Side-chain replacements in a minibinder against a bacterial phosphatase

The target is a bacterial Ser/Thr protein phosphatase family protein.

Target sequence: MRLFALSDIHTDFEENESWLGQLSKVDYLNDALILAGDVSDSITRVERCFEQVCKRFEVVFFVPGNHDLWVNRCGSENSIKKFGLLKSICRQYGIQISRSHIGATEIIPLLGWYDYSFGSLTIELQRAWMDFRNCRWPSDLSTTSDVCEYFLSQNSLERSTAKRVVTFSHFVPRIDLMPHYIPPRHRVVYPVLGSLRIDEQLRELGSSVHIYGHSHVNRDLHLNGVRYINNAQGYPSETWIDKRLQCVIEDL

Starting binder sequence: MFKLEFELPEGMTKEQLKKALDFVTMFYEFSLEAIEEAEDPEKAKKIVNEEFKEEYKNKIKKILQ

Backbone model:
């Protein structure tokens, strides 16, 4: 069984949804997919995506991204209610949202958010970042750090007995995954890319491979004994991104 | 002056060629801005050039697979 990675599909764009629908219906039937978030803020489009991937893969793993938790275009009262709805939909489709063994490997989802561990929140970012407008949090989650803690606290951190541990998140686990060619004007978003606490959790679990998304900057590199992979589909305007499944592990 | 050197494999389709050139264009434009704002532009040029070699190699490998 092979393991594939994909994130940031954004099926709100018809080109991206069409690409998903053109994937082979037979080439991946004995394979696993990690879907590392940002499918759509539309429940209908998420359900269509889940239908397409479940027809093509033997097993699918999912964590929500920030766009999946936007509530302005759906009937959800808040982003935590929407998170509950997304979990219910995953269970309907048989999509794995909990840690699971496949062969000699355990695959472990890491929920997360951002906590400004990668930089300070600026006025420009406060005004521009759409999550601040399109997510809605209950009153007991009053700060961005509270939201991050809410998601991180739900992760199962029991040490694995598997020979190989694969972890995945939507959010970036460490900022030095970002390449040096990124200009300073783009680095304004670094505070909302993720949390160093995700890297602490994956390392506590003994992960050797971590799959992530969110930045739309695709990477495949090793840092201090862990292989980090970002394979985002991205927006149609990001023409330098190959729209491909990435095989992460040939033999689970 | 900042230069990026790269080779295009033979036999690329129009779509593959476009993806390679779009990547190089994006990398070059972003790198110029990063170099202009760097505290040590000559050191920044070296770092970005080394980064390009690895990223371009990986990019071509993905395009051709």
């Amino acid at each position: 069984m092979r393991l594939f990675a994909l994130s940031d599909i954004h099926t709100d764009f018809e080109e991206n949804e069409s690409w998903l629908g053109q994937l082979s219906k037979v080439d991946y039937l004995n394979d696993a997919l990690i879907l590392a978030g940002d499918v759509s803020d539309s429940i209908t489009r998420v359900e269509r995506c889940f239908e397409q991937v479940c027809k093509r893969f033997e097993v699918v793993f999912f964590v929500p991204g920030n766009h999946d938790l936007w509530v302005n275009r759906c009937g959800s009262e808040n982003s935590i209610k929407k998170f509950g709805l997304l979990k219910s939909i995953c269970r309907q489709y048989g999509i794995q949202i909990s840690r699971s063994h496949i062969g000699a490997t355990e695959i472990i989802p890491l929920l997360g958010w951002y906590d400004y561990s990668f930089g300070s929140l600026t006025i420009e970012l406060q005004r521009a970042w759409m999550d601040f407008r399109n997510c809605r949090w209950p009153s007991d989650l009053s700060t961005t750090s509270d939201v991050c803690e809410y998601f991180l606290s739900q992760n199962s951190l029991e040490r694995s007995t598997a020979k190989r541990v694969v972890t995945f998140s939507h959010f970036v686990p460490r900022i030095d995954l970002m390449p040096h060619y990124i200009p300073p004007r783009h680095r304004v978003v670094y505070p909302v890319l993720g949390s160093l606490r995700i890297d602490e959790q994956l390392r506590e679990l003994g992960s050797s491979v971590h799959i992530y998304g969110h930045s739309h900057v695709n990477r495949d590199l090793h840092l201090n004994g862990v292989r980090y992979i970002n394979n985002a589909q991205g927006y149609p305007s990001e023409t330098w991104i190959d729209k491909r499944l990435q095989c992460v592990i040939e033999d689970l | 002056m900042f230069k990026l050197e790269f080779e295009l494999p033979e036999g690329m389709t129009k779509e593959q060629l476009k993806k390679a050139l779009d990547f190089v264009t994006m990398f070059y434009e972003f790198s110029l801005e990063a170099i202009e704002e760097a505290e040590d532009p000559e050191k920044a040029k070296k770092i970005v050039n080394e980064e390009f070699k690895e990223e371009y190699k990986n990019k071509i490998k993905k395009i051709l697979q």

All structures and binding outcomes here are computed predictions, and none has been measured in the lab.

The first trial is F30→N, in the binder's first helix, and predicted recognition of the target improves over the starting design. Both side chains rest against target Y181 and P183, so the contacts alone don't explain the gain. A smaller, polar group may simply suit this spot better than an aromatic ring. This variant becomes the baseline, the design on which the next replacement is made.

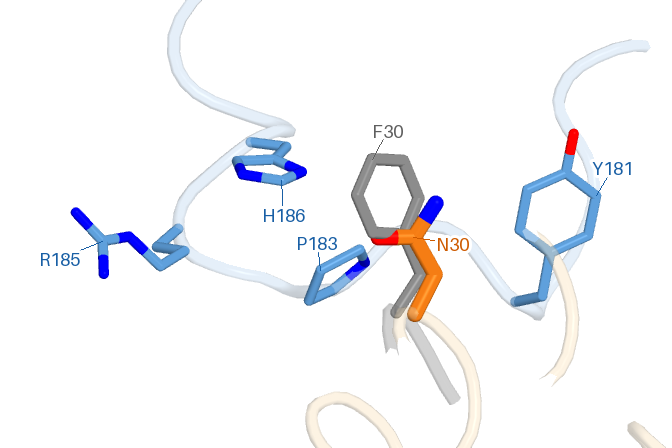
Binder F30→N near target Y181 and P183, with the old side chain in gray, the new one in orange and target residues in blue. These views use one predicted model apiece and draw its polar contacts as dashes; the text follows the consensus of the predictions, so the two can differ.

With E51→L, in the second helix, the binder is predicted to bind far less tightly. The glutamate lies against target P179 and H180, hydrogen bonding to the H180 side chain and to the backbone of H180 and Y181. Leucine's side chain can make none of those bonds, which probably explains why no reliable bound arrangement emerges. E51 stays.

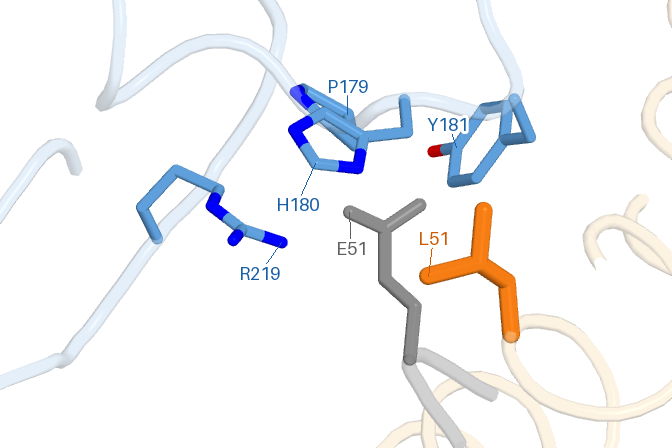
Binder E51→L beside target P179, H180 and Y181.

Variant K59→L, also in the second helix, behaves as an improved binder in the prediction. Lysine hydrogen bonds to the backbone of target W240, whereas leucine only grazes target D242. Meanwhile, binder K19 gains a hydrogen bond to the backbone of target T239 and settles against W240 and I241, so the benefit may be indirect. L59 joins the baseline.

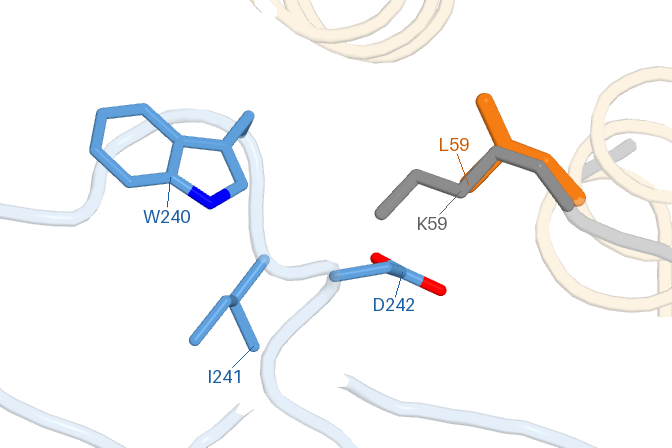
Binder K59→L with target W240, I241 and D242.

Given D22→S in the first helix, computed binding stays about level. Aspartate hydrogen bonds to target T239 and leans on both T239 and W240. Serine gives up the packing against T239 but keeps the other contacts and adds a hydrogen bond to the W240 backbone. The negative charge therefore seems dispensable. The baseline keeps D22.

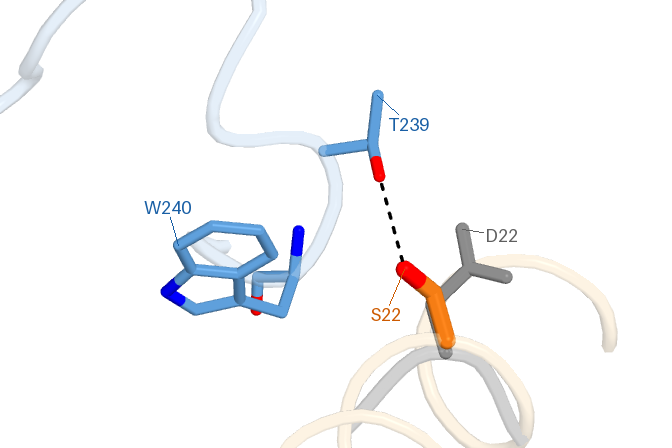
Binder D22→S next to target T239 and W240.

Judged against the baseline, E55→M in the second helix confers improved predicted binding. Glutamate lies against target R219 and forms a salt bridge with it. Methionine still touches R219 and also reaches target P179 and Y181, whose rings suit a flexible, nonpolar chain. Binder E54 takes over the salt bridge, and binder Q65 gains a hydrogen bond to the backbone of target L245. The new packing thus seems to come at little cost, and M55 is carried forward.

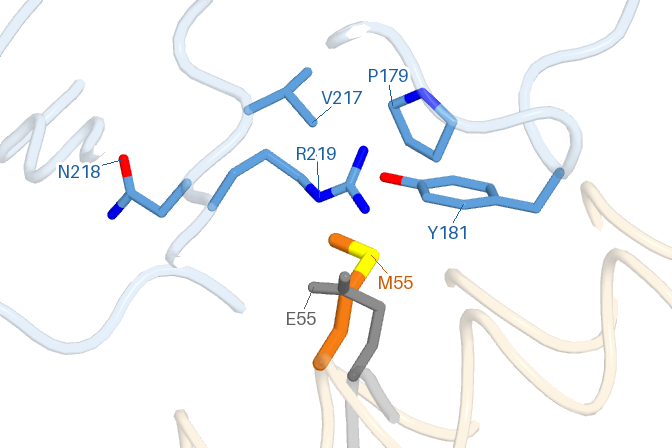
Binder E55→M among target P179, Y181 and R219.

The V48→H variant, another second-helix replacement, is expected to bind about as well as the baseline. Both residues sit against target H180 and Y181. Histidine adds a hydrogen bond to the H180 backbone, but binder A34 loses touch with target Y181, and the effects may cancel. V48 remains.

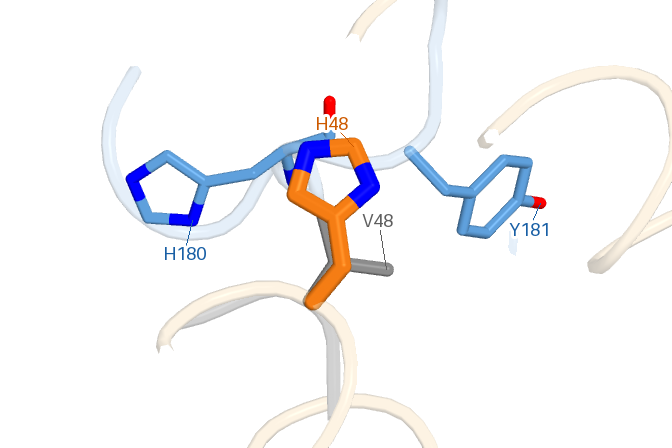
Binder V48→H alongside target H180 and Y181.

In the N30→V variant, back in the first helix, modelled recognition of the target is poorer than in the baseline. Valine meets target Y181 and P183 as asparagine does, but binder K19 loses its contact with target W240, and binder V48 its contact with target H180. Asparagine has now outdone both a large and a small hydrophobic residue, suggesting that its polarity or shape matters more than size alone. N30 is retained.

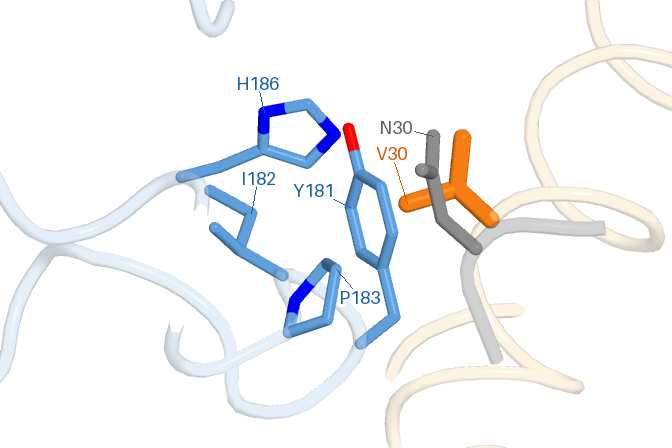
Binder N30→V near target Y181, I182, P183 and H186.

With F27→W in the first helix, the modelled binder holds the target less tightly. Either ring touches target Y181, but with tryptophan present, binder E51 loses its hydrogen bond to the Y181 backbone. The bulkier ring may nudge that interaction out of alignment. F27 stays.

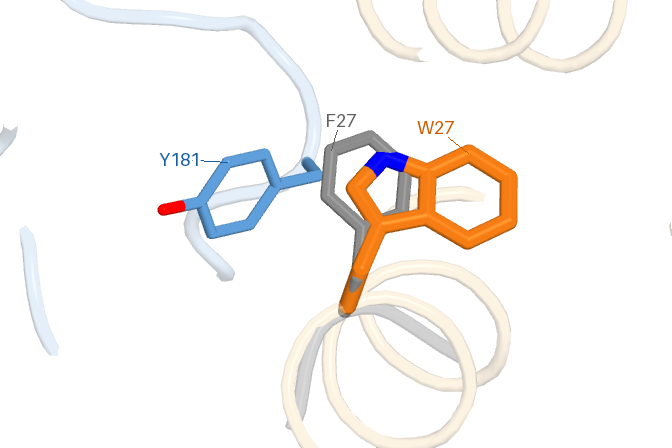
Binder F27→W beside target Y181.

Variant D22→L behaves as a compromised binder in the prediction. Leucine still fits against target T239 and W240 but cannot hydrogen bond to T239. Binder K19 gains a salt bridge to target D242, while losing its contact with W240 and its hydrogen bonds to the T239 and I241 backbone. Since serine is tolerated here and leucine does worse, a small hydrogen-bonding side chain looks like the useful feature. The baseline is unchanged.

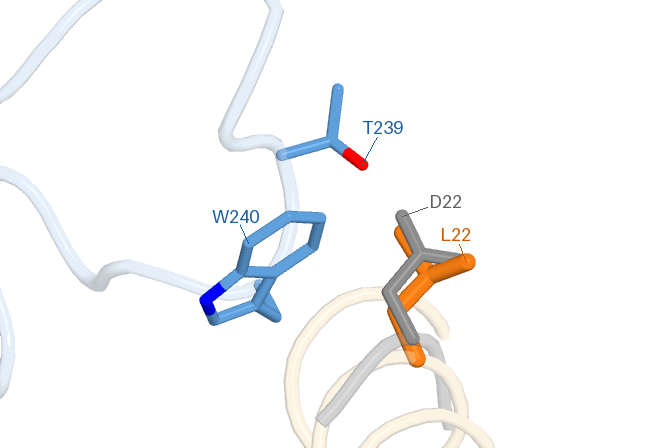
Binder D22→L with target T239 and W240.

Predicted binding, given E54→D in the second helix, stays roughly level. The shorter aspartate loses the salt bridge to target R219 and only brushes target D220. That bridge apparently contributes little, as is common for charge pairs on a protein's surface. E54 is kept.

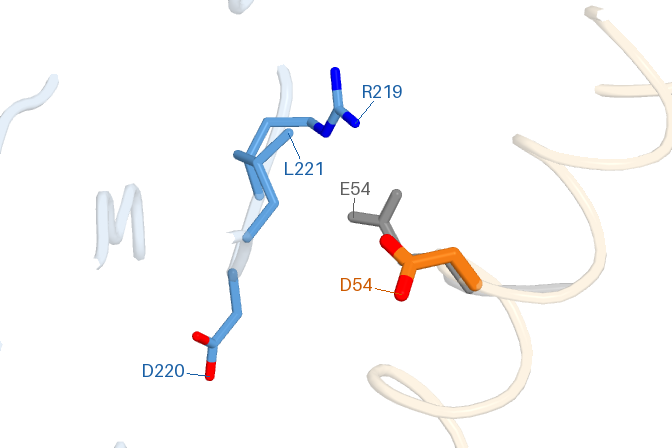
Binder E54→D near target R219, D220 and L221.

Judged against the baseline, E37→H in the first helix confers essentially no change in computed binding. Glutamate and histidine both rest on target P184, suggesting that this contact doesn't depend on a negative charge. E37 remains in place.

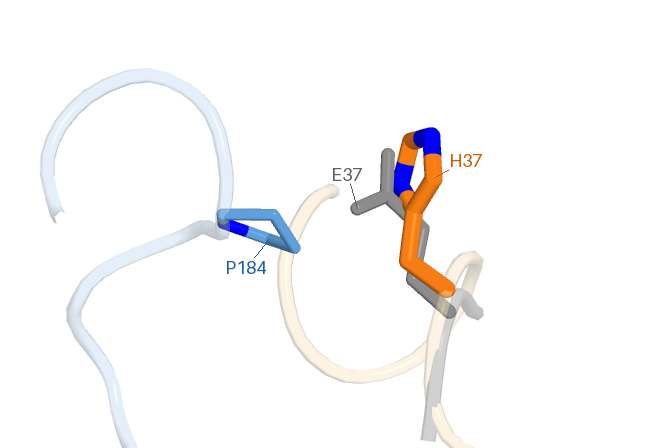
Binder E37→H next to target P184.

The A34→I variant, also in the first helix, is expected to bind worse. Alanine nestles against target Y181 and P183, and isoleucine reaches I182 as well. However, binder E37 comes away from target P184, and binder V48 from target H180. The larger, branched side chain may act as a wedge, making a contact at its neighbors' expense. A34 stays.

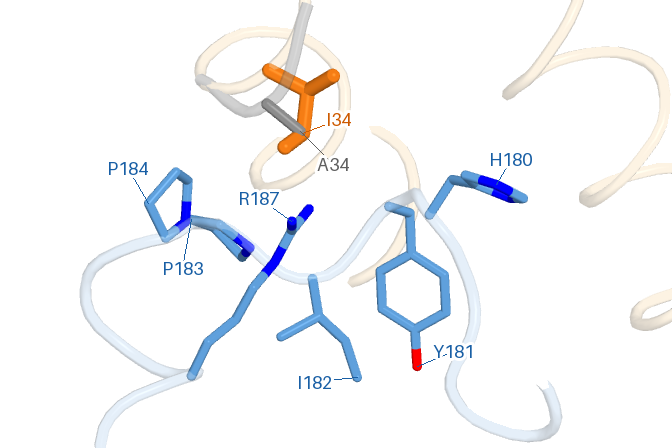
Binder A34→I beside the target stretch from H180 to P184.

In the M26→L variant, predicted recognition of the target is far poorer than in the baseline. From the first helix, methionine spans target Y181 and W240, while leucine touches only W240. Both side chains are hydrophobic, so the likely difference is reach: methionine's longer, unbranched chain can link aromatic rings from separate target loops. M26 is retained.

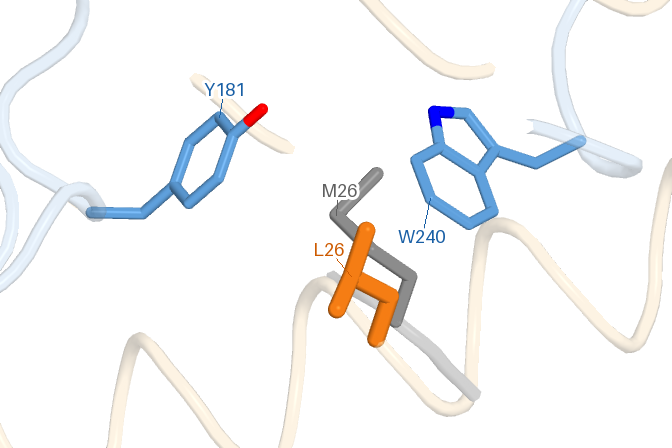
Binder M26→L with target Y181 and W240.

With E51→R, the binder is computed to bind much less tightly. It docks differently, and in place of glutamate's hydrogen bonds to target H180 and Y181, arginine lies against target C54 and Y93 and bonds to the Y93 backbone. Neither arginine nor leucine can accept hydrogen bonds as a carboxylate does, which plausibly accounts for both results at this position. The baseline keeps E51.

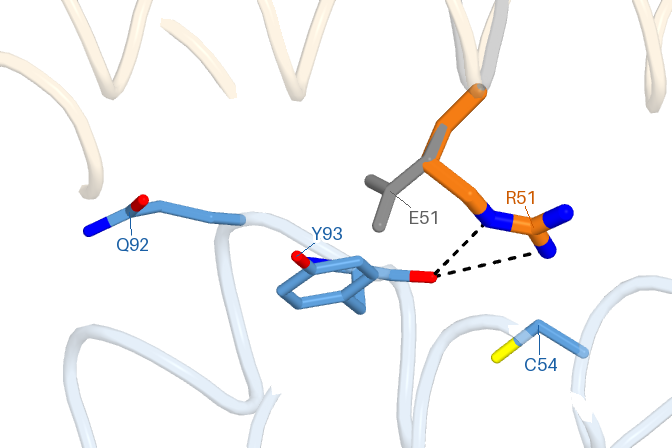
Binder E51→R near target C54, Q92 and Y93, with the old binder overlaid on the new pose.

Variant M55→V behaves as a weaker binder in the prediction. Where methionine covers target P179, Y181 and R219, valine scarcely reaches R219, and binder D22 also loses its packing against target T239. Taken with the earlier glutamate, this suggests that the position needs both length and nonpolar character. M55 stays.

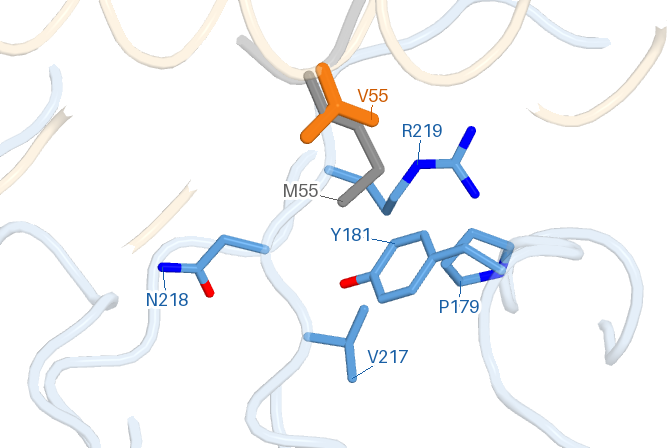
Binder M55→V among target P179, Y181 and R219.

The best design overall combines F30→N, K59→L and E55→M, and is predicted to bind far better than the starting design.

Final binder sequence: MFKLEFELPEGMTKEQLKKALDFVTMFYENSLEAIEEAEDPEKAKKIVNEEFKEMYKNLIKKILQ

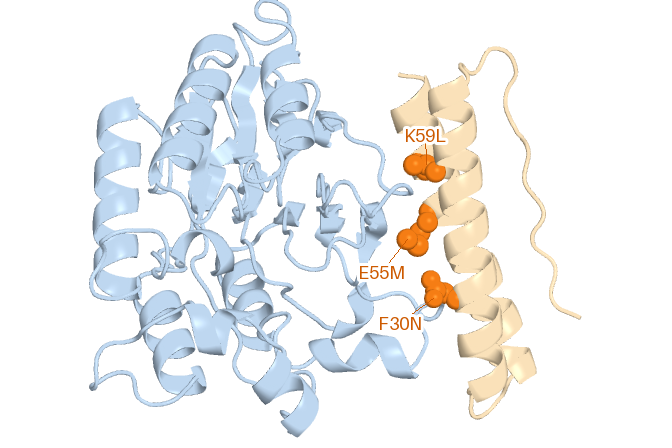
The final complex, with the target in pale blue, the binder in pale orange and the side chains changed from the start as orange spheres.

The predictions favor a binder that grips two target loops, one around H180 and Y181 and the other around T239 and W240. Of the binder positions tried, 51 and 26 carry the most weight: glutamate at 51 to hydrogen bond with the first loop, and methionine at 26 to span both. They also favor a long nonpolar side chain at 55, asparagine at 30, a small hydrogen-bonding residue at 22 and a compact one at 34. Leucine is preferred to lysine at 59, perhaps because it lets binder K19 engage the second loop. Positions 37, 48 and 54 each tolerate the replacement tried.

The changes to avoid are removing the carboxylate at 51, shortening the reach of 26 or 55, placing hydrophobic residues at 22 or 30, and adding bulk at 27 or 34, close to target Y181.